# Tuning a minibinder against a RimI-like acetylase

The surface this binder covers lies near the N-terminus of a ribosomal protein S18 acetylase RimI-like enzyme from Sphingomonadales. It comprises a helix rich in small, nonpolar side chains and an adjoining stretch of loops and short helices that presents a tryptophan and accessible backbone groups.

Target sequence: MIVRPGRQADIAALAVVELSASEVFAGTHMAWAVGQTSAPEHFSAALSQNALWVAEIGGTPVGYLRGERLENSFYIDEISVSQSHQRRGIGRSLMEAALAEAAKRRFTAACLTTDRTIPWNAPYYERFGFRVLAADRTPPALARRLAMQPSPARRCVMWRDLCRSGTATG

Starting minibinder, 85 residues: GNKYYFSREFFPLMDEELLKELIEQLKKNLDKLEDEKEELEAKGPDSPEVREELEEVEERLEQVEEKYEEAKEYYEEEFEEEEEQ

Predicted complex (target, then binder):
Amino acid sequence: MIVRPGRQADIAALAVVELSASEVFAGTHMAWAVGQTSAPEHFSAALSQNALWVAEIGGTPVGYLRGERLENSFYIDEISVSQSHQRRGIGRSLMEAALAEAAKRRFTAACLTTDRTIPWNAPYYERFGFRVLAADRTPPALARRLAMQPSPARRCVMWRDLCRSGTATG
Amino acid sequence: GNKYYFSREFFPLMDEELLKELIEQLKKNLDKLEDEKEELEAKGPDSPEVREELEEVEERLEQVEEKYEEAKEYYEEEFEEEEEQ
Repeated sequence: MIVRPGRQADIAALAVVELSASEVFAGTHMAWAVGQTSAPEHFSAALSQNALWVAEIGGTPVGYLRGERLENSFYIDEISVSQSHQRRGIGRSLMEAALAEAAKRRFTAACLTTDRTIPWNAPYYERFGFRVLAADRTPPALARRLAMQPSPARRCVMWRDLCRSGTATG
Repeated sequence: GNKYYFSREFFPLMDEELLKELIEQLKKNLDKLEDEKEELEAKGPDSPEVREELEEVEERLEQVEEKYEEAKEYYEEEFEEEEEQ
């Protein structure tokens, strides 16, 4: 398994990855999300910001993470792994690659929104140092992003500082 | 209602093998949605939450079925010989 920057030629295969990953929503209040995809321009937008990572096995994409700049923060828009390849550390590899690059680019934080009522969402991101961010602590741009999401009352913002978790300078 | 859609703009970007994989994946999505529909129906319609969830699943099922048929039609037109006389 290799994690690499995404390419324009990956985009169609990533749509199939997204469809496969969507099966995780079965058995939840988000079962309506089974079979959903992003339009191609969402992947192209991430590419234009050098913010698309692809995990591949034998040349075949099996997972991706896409993000974007949101002021001084790196916003994680989507992370998906094909259903048949889940629980094999692929999502961890994608997240680690994205967070390392965000730190190299001097983003001060990484952030995302997630449905807090799905039991595994927040705990998953907490493993990477994200914490739920209170509404009164949420930057306005990120609050607007949350409000535009489906079912925003079920969602929360999660936040991780990047620059202040590094090595102290002597 | 949330608005999520699969874009048919992906079809021209796919080679034959990837399009077959898409068709197979859409079928798996349909099977999963059918199972979810059956589970919600078994809970009974007494709860407004269950009724709303069932309506949402049924709407998604129709959308995914449409895309599944569109993908199969595209595959037949692009990669299979015409066999009608």

All structures and binding effects here come from computation, not measurement. Each variant is compared with its parent, the best design so far, and replacements always refer to the binder.

## G1Q/E21A

What happens when G1, which has no stable target contact, becomes glutamine, and helix 2's E21, which grazes target V16, becomes alanine?

Computed binding goes up, and this variant becomes the parent. Q1 brushes target P150, while A21 stays at the edge of V16. Binder F6 gains a backbone hydrogen bond to target T37, and binder F10 loses target F43. The gain may be indirect, and neither replacement can be credited alone.

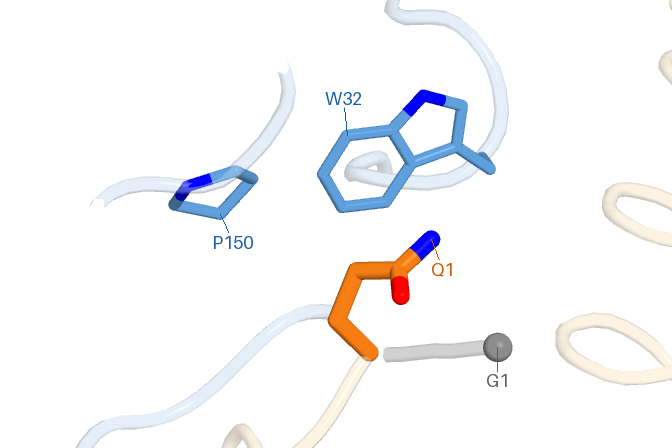
G1Q near target W32 and P150, with the old binder overlaid on the new pose, the old residue gray, the new one orange and the target's residues blue. In every panel, a dashed line is a polar contact in that particular model; the description keeps to bonds found in a majority of the models.

## Q1F/Y4P

In the binder's opening loop, Q1 and Y4 lightly touch target P150 and T37, respectively. How do phenylalanine and proline fare there?

The pair is predicted to be neutral, so the parent stays. Neither new residue holds a target contact, suggesting that those light touches contribute little.

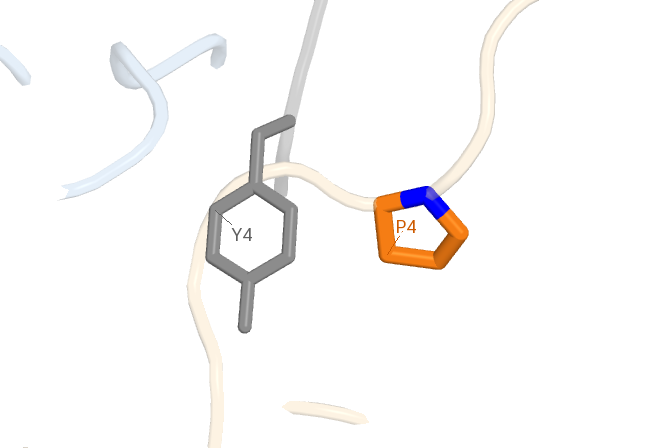
Y4P, with the old binder overlaid on the new pose and no target residue near enough to draw.

## Y5Q/Q25L

Binder Y5 makes a backbone hydrogen bond to target T37. On helix 2, Q25 lies against target V16, L19 and S20 and hydrogen-bonds to E23. What do glutamine at 5 and leucine at 25 do?

The modelled interface deteriorates sharply, and the variant is dropped. It cannot be placed reliably on the target, so there are no contacts to interpret. Leucine's inability to form the E23 bond is one possible cause.

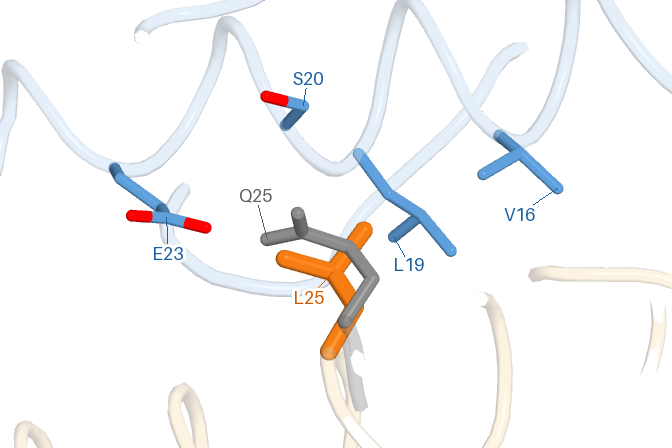
Q25L with target V16, L19, S20 and E23.

## L18M/E36L/R60K

On helix 2, L18 covers target A12 and A13, while E36 meets target A26 and A31 and hydrogen-bonds to G27's backbone. On helix 3, R60 rests against target W32 and Q36 and bonds to W32's backbone. How does replacing all three play out?

Computed binding falls steeply, and the parent stands. M18 keeps both alanines, but L36 loses the hydrogen bond and most of its packing. K60 holds target W32 but not Q36, and binder E56 and V57 lose target W32 and A31. Loosening across this patch probably contributes.

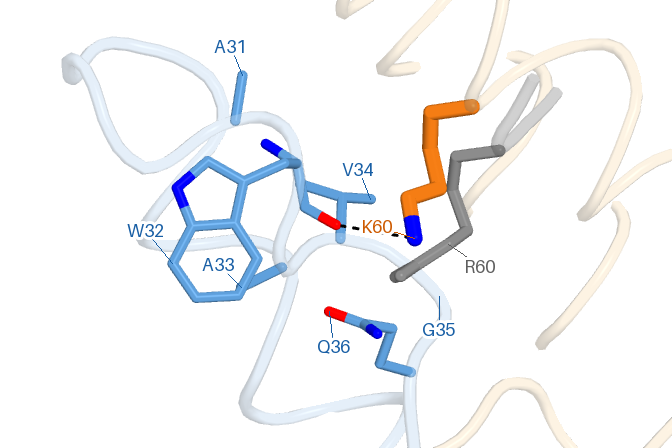
R60K beside target residues A31 through Q36.

## Y5G/F10Y/E56M

Binder Y5 has its backbone bond to target T37, helix 1's F10 nestles among target I11, A12, A15 and P40, and helix 3's E56 leans on target W32. What comes of glycine, tyrosine and methionine here?

Together they are predicted to boost binding, and all are carried forward. Y10 keeps the ring's contacts and adds a hydrogen bond to the backbone of target S38. M56 offers target W32 a nonpolar partner, while G5 only skims target T37 and A39. Both the added bond and the greasier tryptophan contact could help.

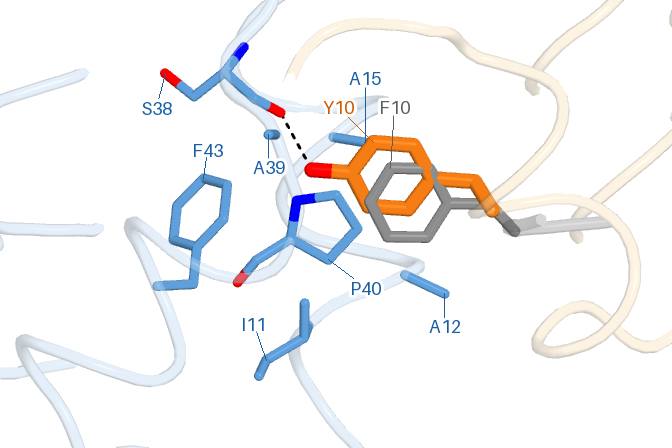
F10Y among target I11, A12, A15, S38 and P40.

## E36D/M56L/K67Y

Binder E36 engages target A26, G27 and A31, binder M56 sits on target W32, and helix 3's K67 has no lasting contact. Do aspartate, leucine and tyrosine make a difference?

Computed binding holds about level, leaving the parent in place. D36 and L56 reproduce the old contacts, and Y67 merely grazes target T37. Similar chemistry seems to do a similar job.

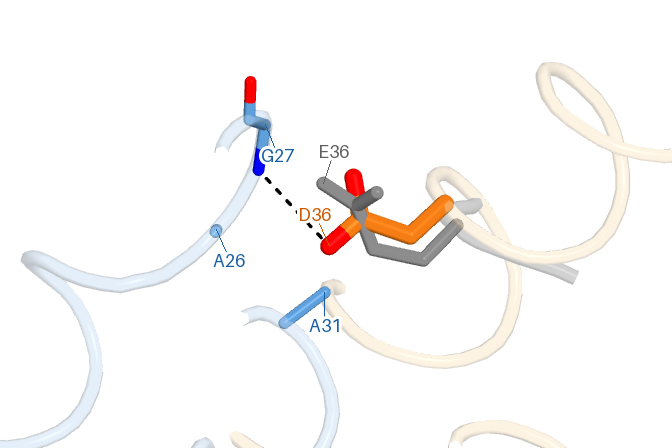
E36D with target A26, G27 and A31.

## L33V/K67R

What if helix 2's L33, which contacts target V34, shrinks to valine while the unengaged K67 becomes arginine?

This is predicted to diminish binding and is set aside. V33 still reaches target V34, and R67 hydrogen-bonds to target Q36 and the G35 backbone. However, binder E36 loses target G27 and A31, and binder E53 loses target H29. Those losses may outweigh the new bonds.

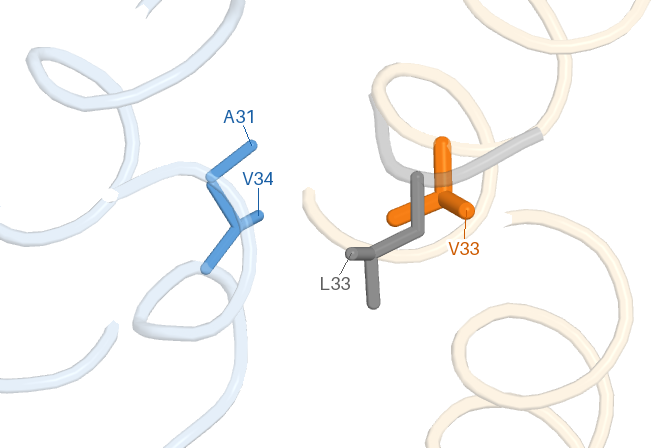
L33V next to target A31 and V34.

## L13G/L22K/R60L

Helix 1's L13 brushes target A12, helix 2's L22 covers target V16, and binder R60 spans target W32, V34 and Q36. What follows from glycine, lysine and leucine in their places?

The combination is predicted to be strongly deleterious and is not kept. The binder shifts, K22 brings a charge against nonpolar target V16 and L19, and L60 lacks the bond to target W32's backbone. Binder Y10 loses target I11, A15 and the S38 bond. The misplaced charge, or glycine loosening helix 1, could be responsible.

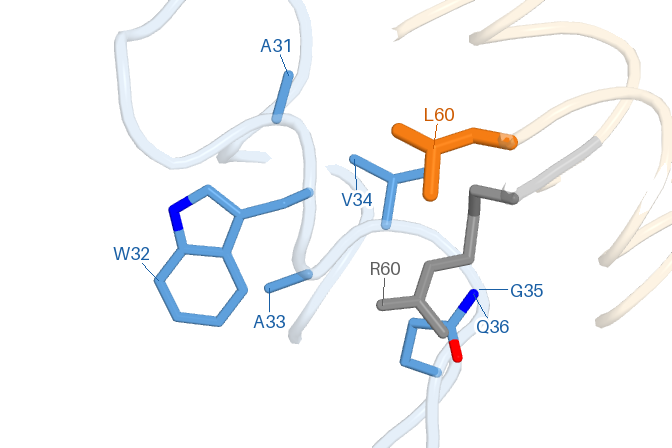
R60L beside target residues A31 through Q36.

## E55K/R60S

On helix 3, E55 has no regular target partner, while R60 bonds to target W32's backbone and contacts W32, V34 and Q36. How do lysine and serine compare?

The modelled interface is about as good as before, and the parent remains. K55 stays unengaged, while S60 preserves the contact and bond with target W32. Binder Q63 gains a hydrogen bond to target Q36, perhaps compensating for serine's shorter reach.

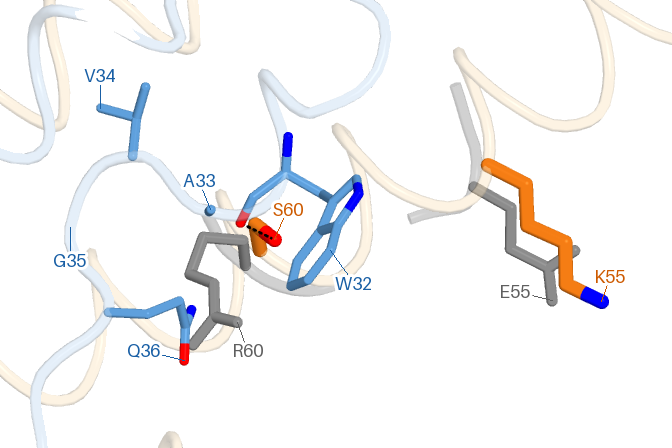
R60S and E55K with target residues W32 through Q36.

## E36S/K67D

Binder E36 lies against target A26 and A31 and bonds to G27's backbone, whereas binder K67 makes no persistent contact. What is the effect of serine at 36 and aspartate at 67?

The modelled interface improves, giving a new parent. S36 only skims its old partners, and D67 has none. Elsewhere, binder F6 gains target A15 and L19, and binder S7 gains target P40. The local contacts don't explain the result, though the opening loop may settle better.

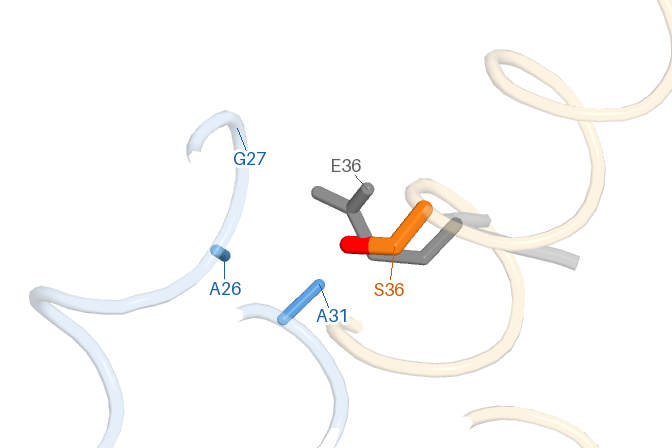
E36S with target A26, G27 and A31.

## Q1N/L18D/N29F

Binder Q1 is now free of the target, and L18 covers target A12, A13 and V16. Helix 2's N29 bonds to target L19's backbone and touches V34 and G35. Where do asparagine, aspartate and phenylalanine lead?

Computed binding drops heavily, so the parent is retained. N1 is unengaged, and D18 keeps only target A12. F29 contacts target L19, E23, V34 and G35 but cannot make the backbone bond. That loss and a charge on a nonpolar patch are plausible causes.

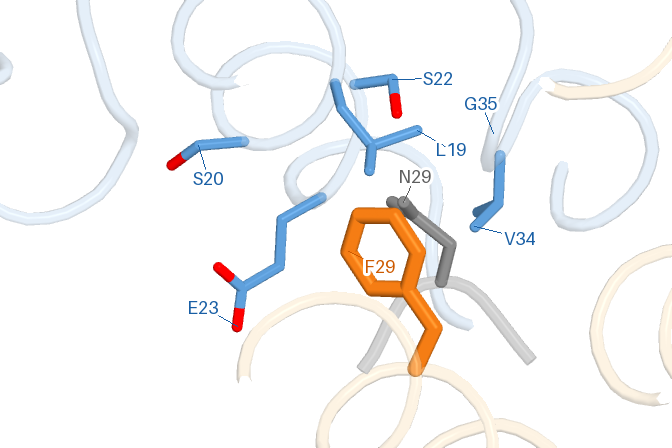
N29F among target L19, S20, S22, E23, V34 and G35.

## Q1I/N2Y

At the binder's tip, Q1 has no firm contact and N2 just reaches target T37. Do isoleucine and tyrosine change anything?

Predicted binding is essentially unchanged, as is the parent. I1 settles against target P150, while Y2 finds no partner. A contact at a presumably mobile terminus may be worth little.

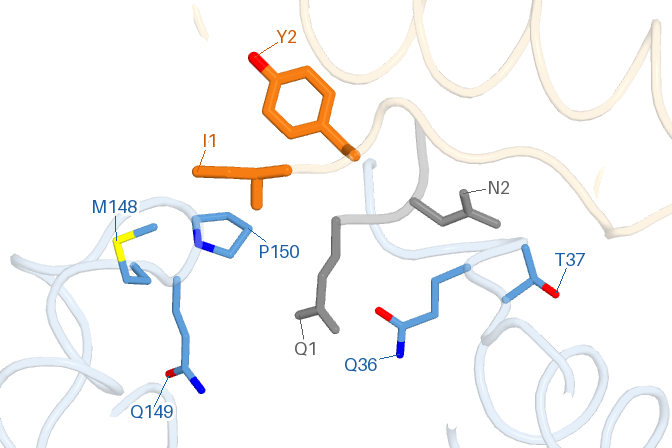
Q1I and N2Y near target Q36, T37, M148, Q149 and P150.

## S7N/Y68L/E78K

Loop residue S7 contacts target P40, while helix 3's Y68 and E78 lie outside the interface. What does replacing them bring?

The set is predicted to be neutral and is not adopted. N7 keeps target P40, and L68 and K78 remain uninvolved, which probably explains the flat response.

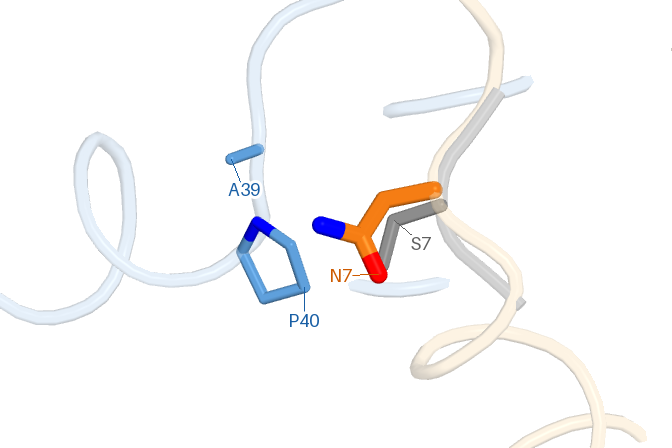
S7N beside target A39 and P40.

## Y10S/L22I/Q25L

Binder Y10 fills the site between target I11, A12, A15, S38 and P40. Binder L22 touches target V16, and binder Q25 lines target V16, L19 and S20 while bonding to E23. How do serine, isoleucine and leucine perform?

Computed binding goes down sharply, and the variant is discarded. S10 retains only a faint touch on target P40. I22 spreads onto target A15 and L19, but L25 lacks the E23 bond, and binder N29 loses its bond to target L19. Extra nonpolar contact apparently cannot replace the ring and the hydrogen bonds.

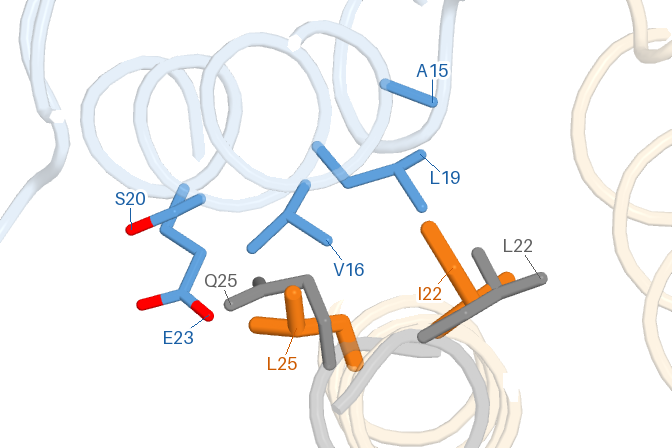
Q25L and L22I with target A15, V16, L19, S20 and E23.

## Q25N/M56L/R60M

Binder Q25 stretches from target V16 to E23, while binder M56 and R60 share target W32. What happens with asparagine, leucine and methionine?

The modelled interface deteriorates, and the parent carries on. N25 contacts only target S20. L56 and M60 both meet target W32, but without the backbone bond. Since M56L appeared in a neutral variant, the shorter amide and the nonpolar residue at 60 are likelier causes.

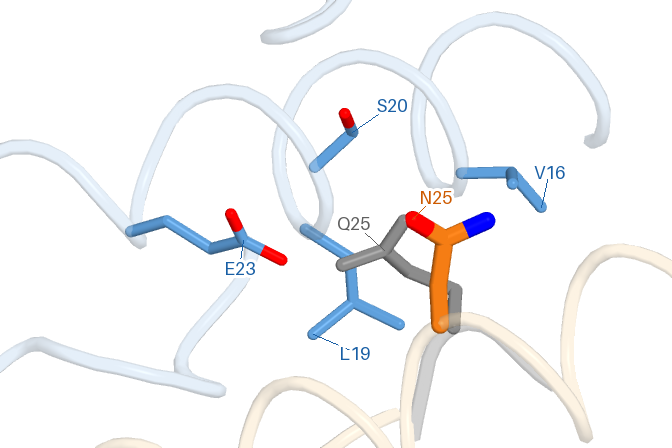
Q25N with target V16, L19, S20 and E23.

## Q1E/Y10I/R60N

Binder Q1 is unengaged, Y10 occupies its site between target I11 and P40, and binder R60 lies across target W32, V34 and Q36. How does the interface respond to glutamate, isoleucine and asparagine?

They are predicted to diminish binding greatly and are rejected. E1 finds no partner, I10 keeps only target A12, and binder F6 loses target L19. N60 bonds to the backbones of target W32 and V34, so the missing ring at 10 is the leading suspect.

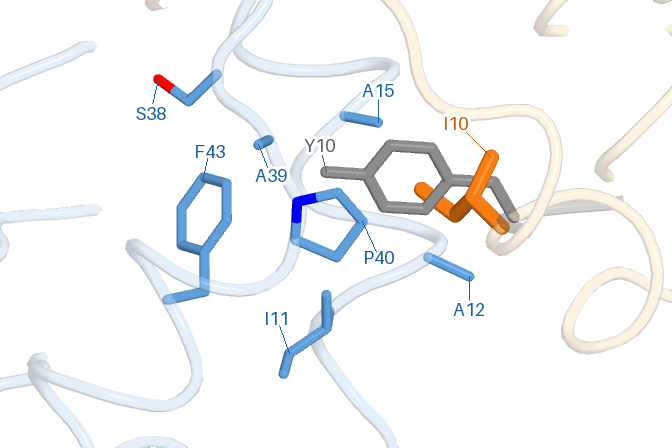
Y10I among target I11, A12, A15, S38 and P40.

## The final design

The best design combines G1Q/E21A, Y5G/F10Y/E56M and E36S/K67D. Its interface is modelled with confidence, and its predicted binding is far better than the starting design's.

Final sequence: QNKYGFSREYFPLMDEELLKALIEQLKKNLDKLEDSKEELEAKGPDSPEVREELEMVEERLEQVEEDYEEAKEYYEEEFEEEEEQ

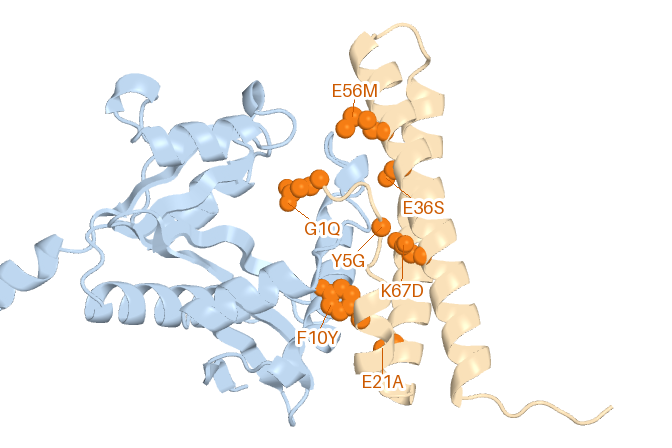
The final complex, with the target pale blue, the binder pale orange and side chains that differ from the start as orange spheres.

## What this target wants

Because replacements came in groups, these preferences are inferences. The predictions favor an aromatic ring at binder position 10, particularly tyrosine, which can also bond to target S38's backbone. Along helix 2, they favor leucines at 18, 22, 26 and 33 against target A12, A13, V16, L19 and V34. Between these, glutamine at 25 reaches target E23, and asparagine at 29 bonds to target L19's backbone.

Around target W32, the predictions favor methionine or leucine at binder position 56 and a hydrogen-bond donor at 60. Arginine and serine both serve there, although keeping that bond does not guarantee a good outcome. Position 36 can be small and polar, and the N-terminal tip is fairly tolerant.

The predictions argue against removing the ring at 10, putting charges at 18 or 22, shortening the side chain at 25, or trading the amides at 25 and 29 for hydrophobic bulk.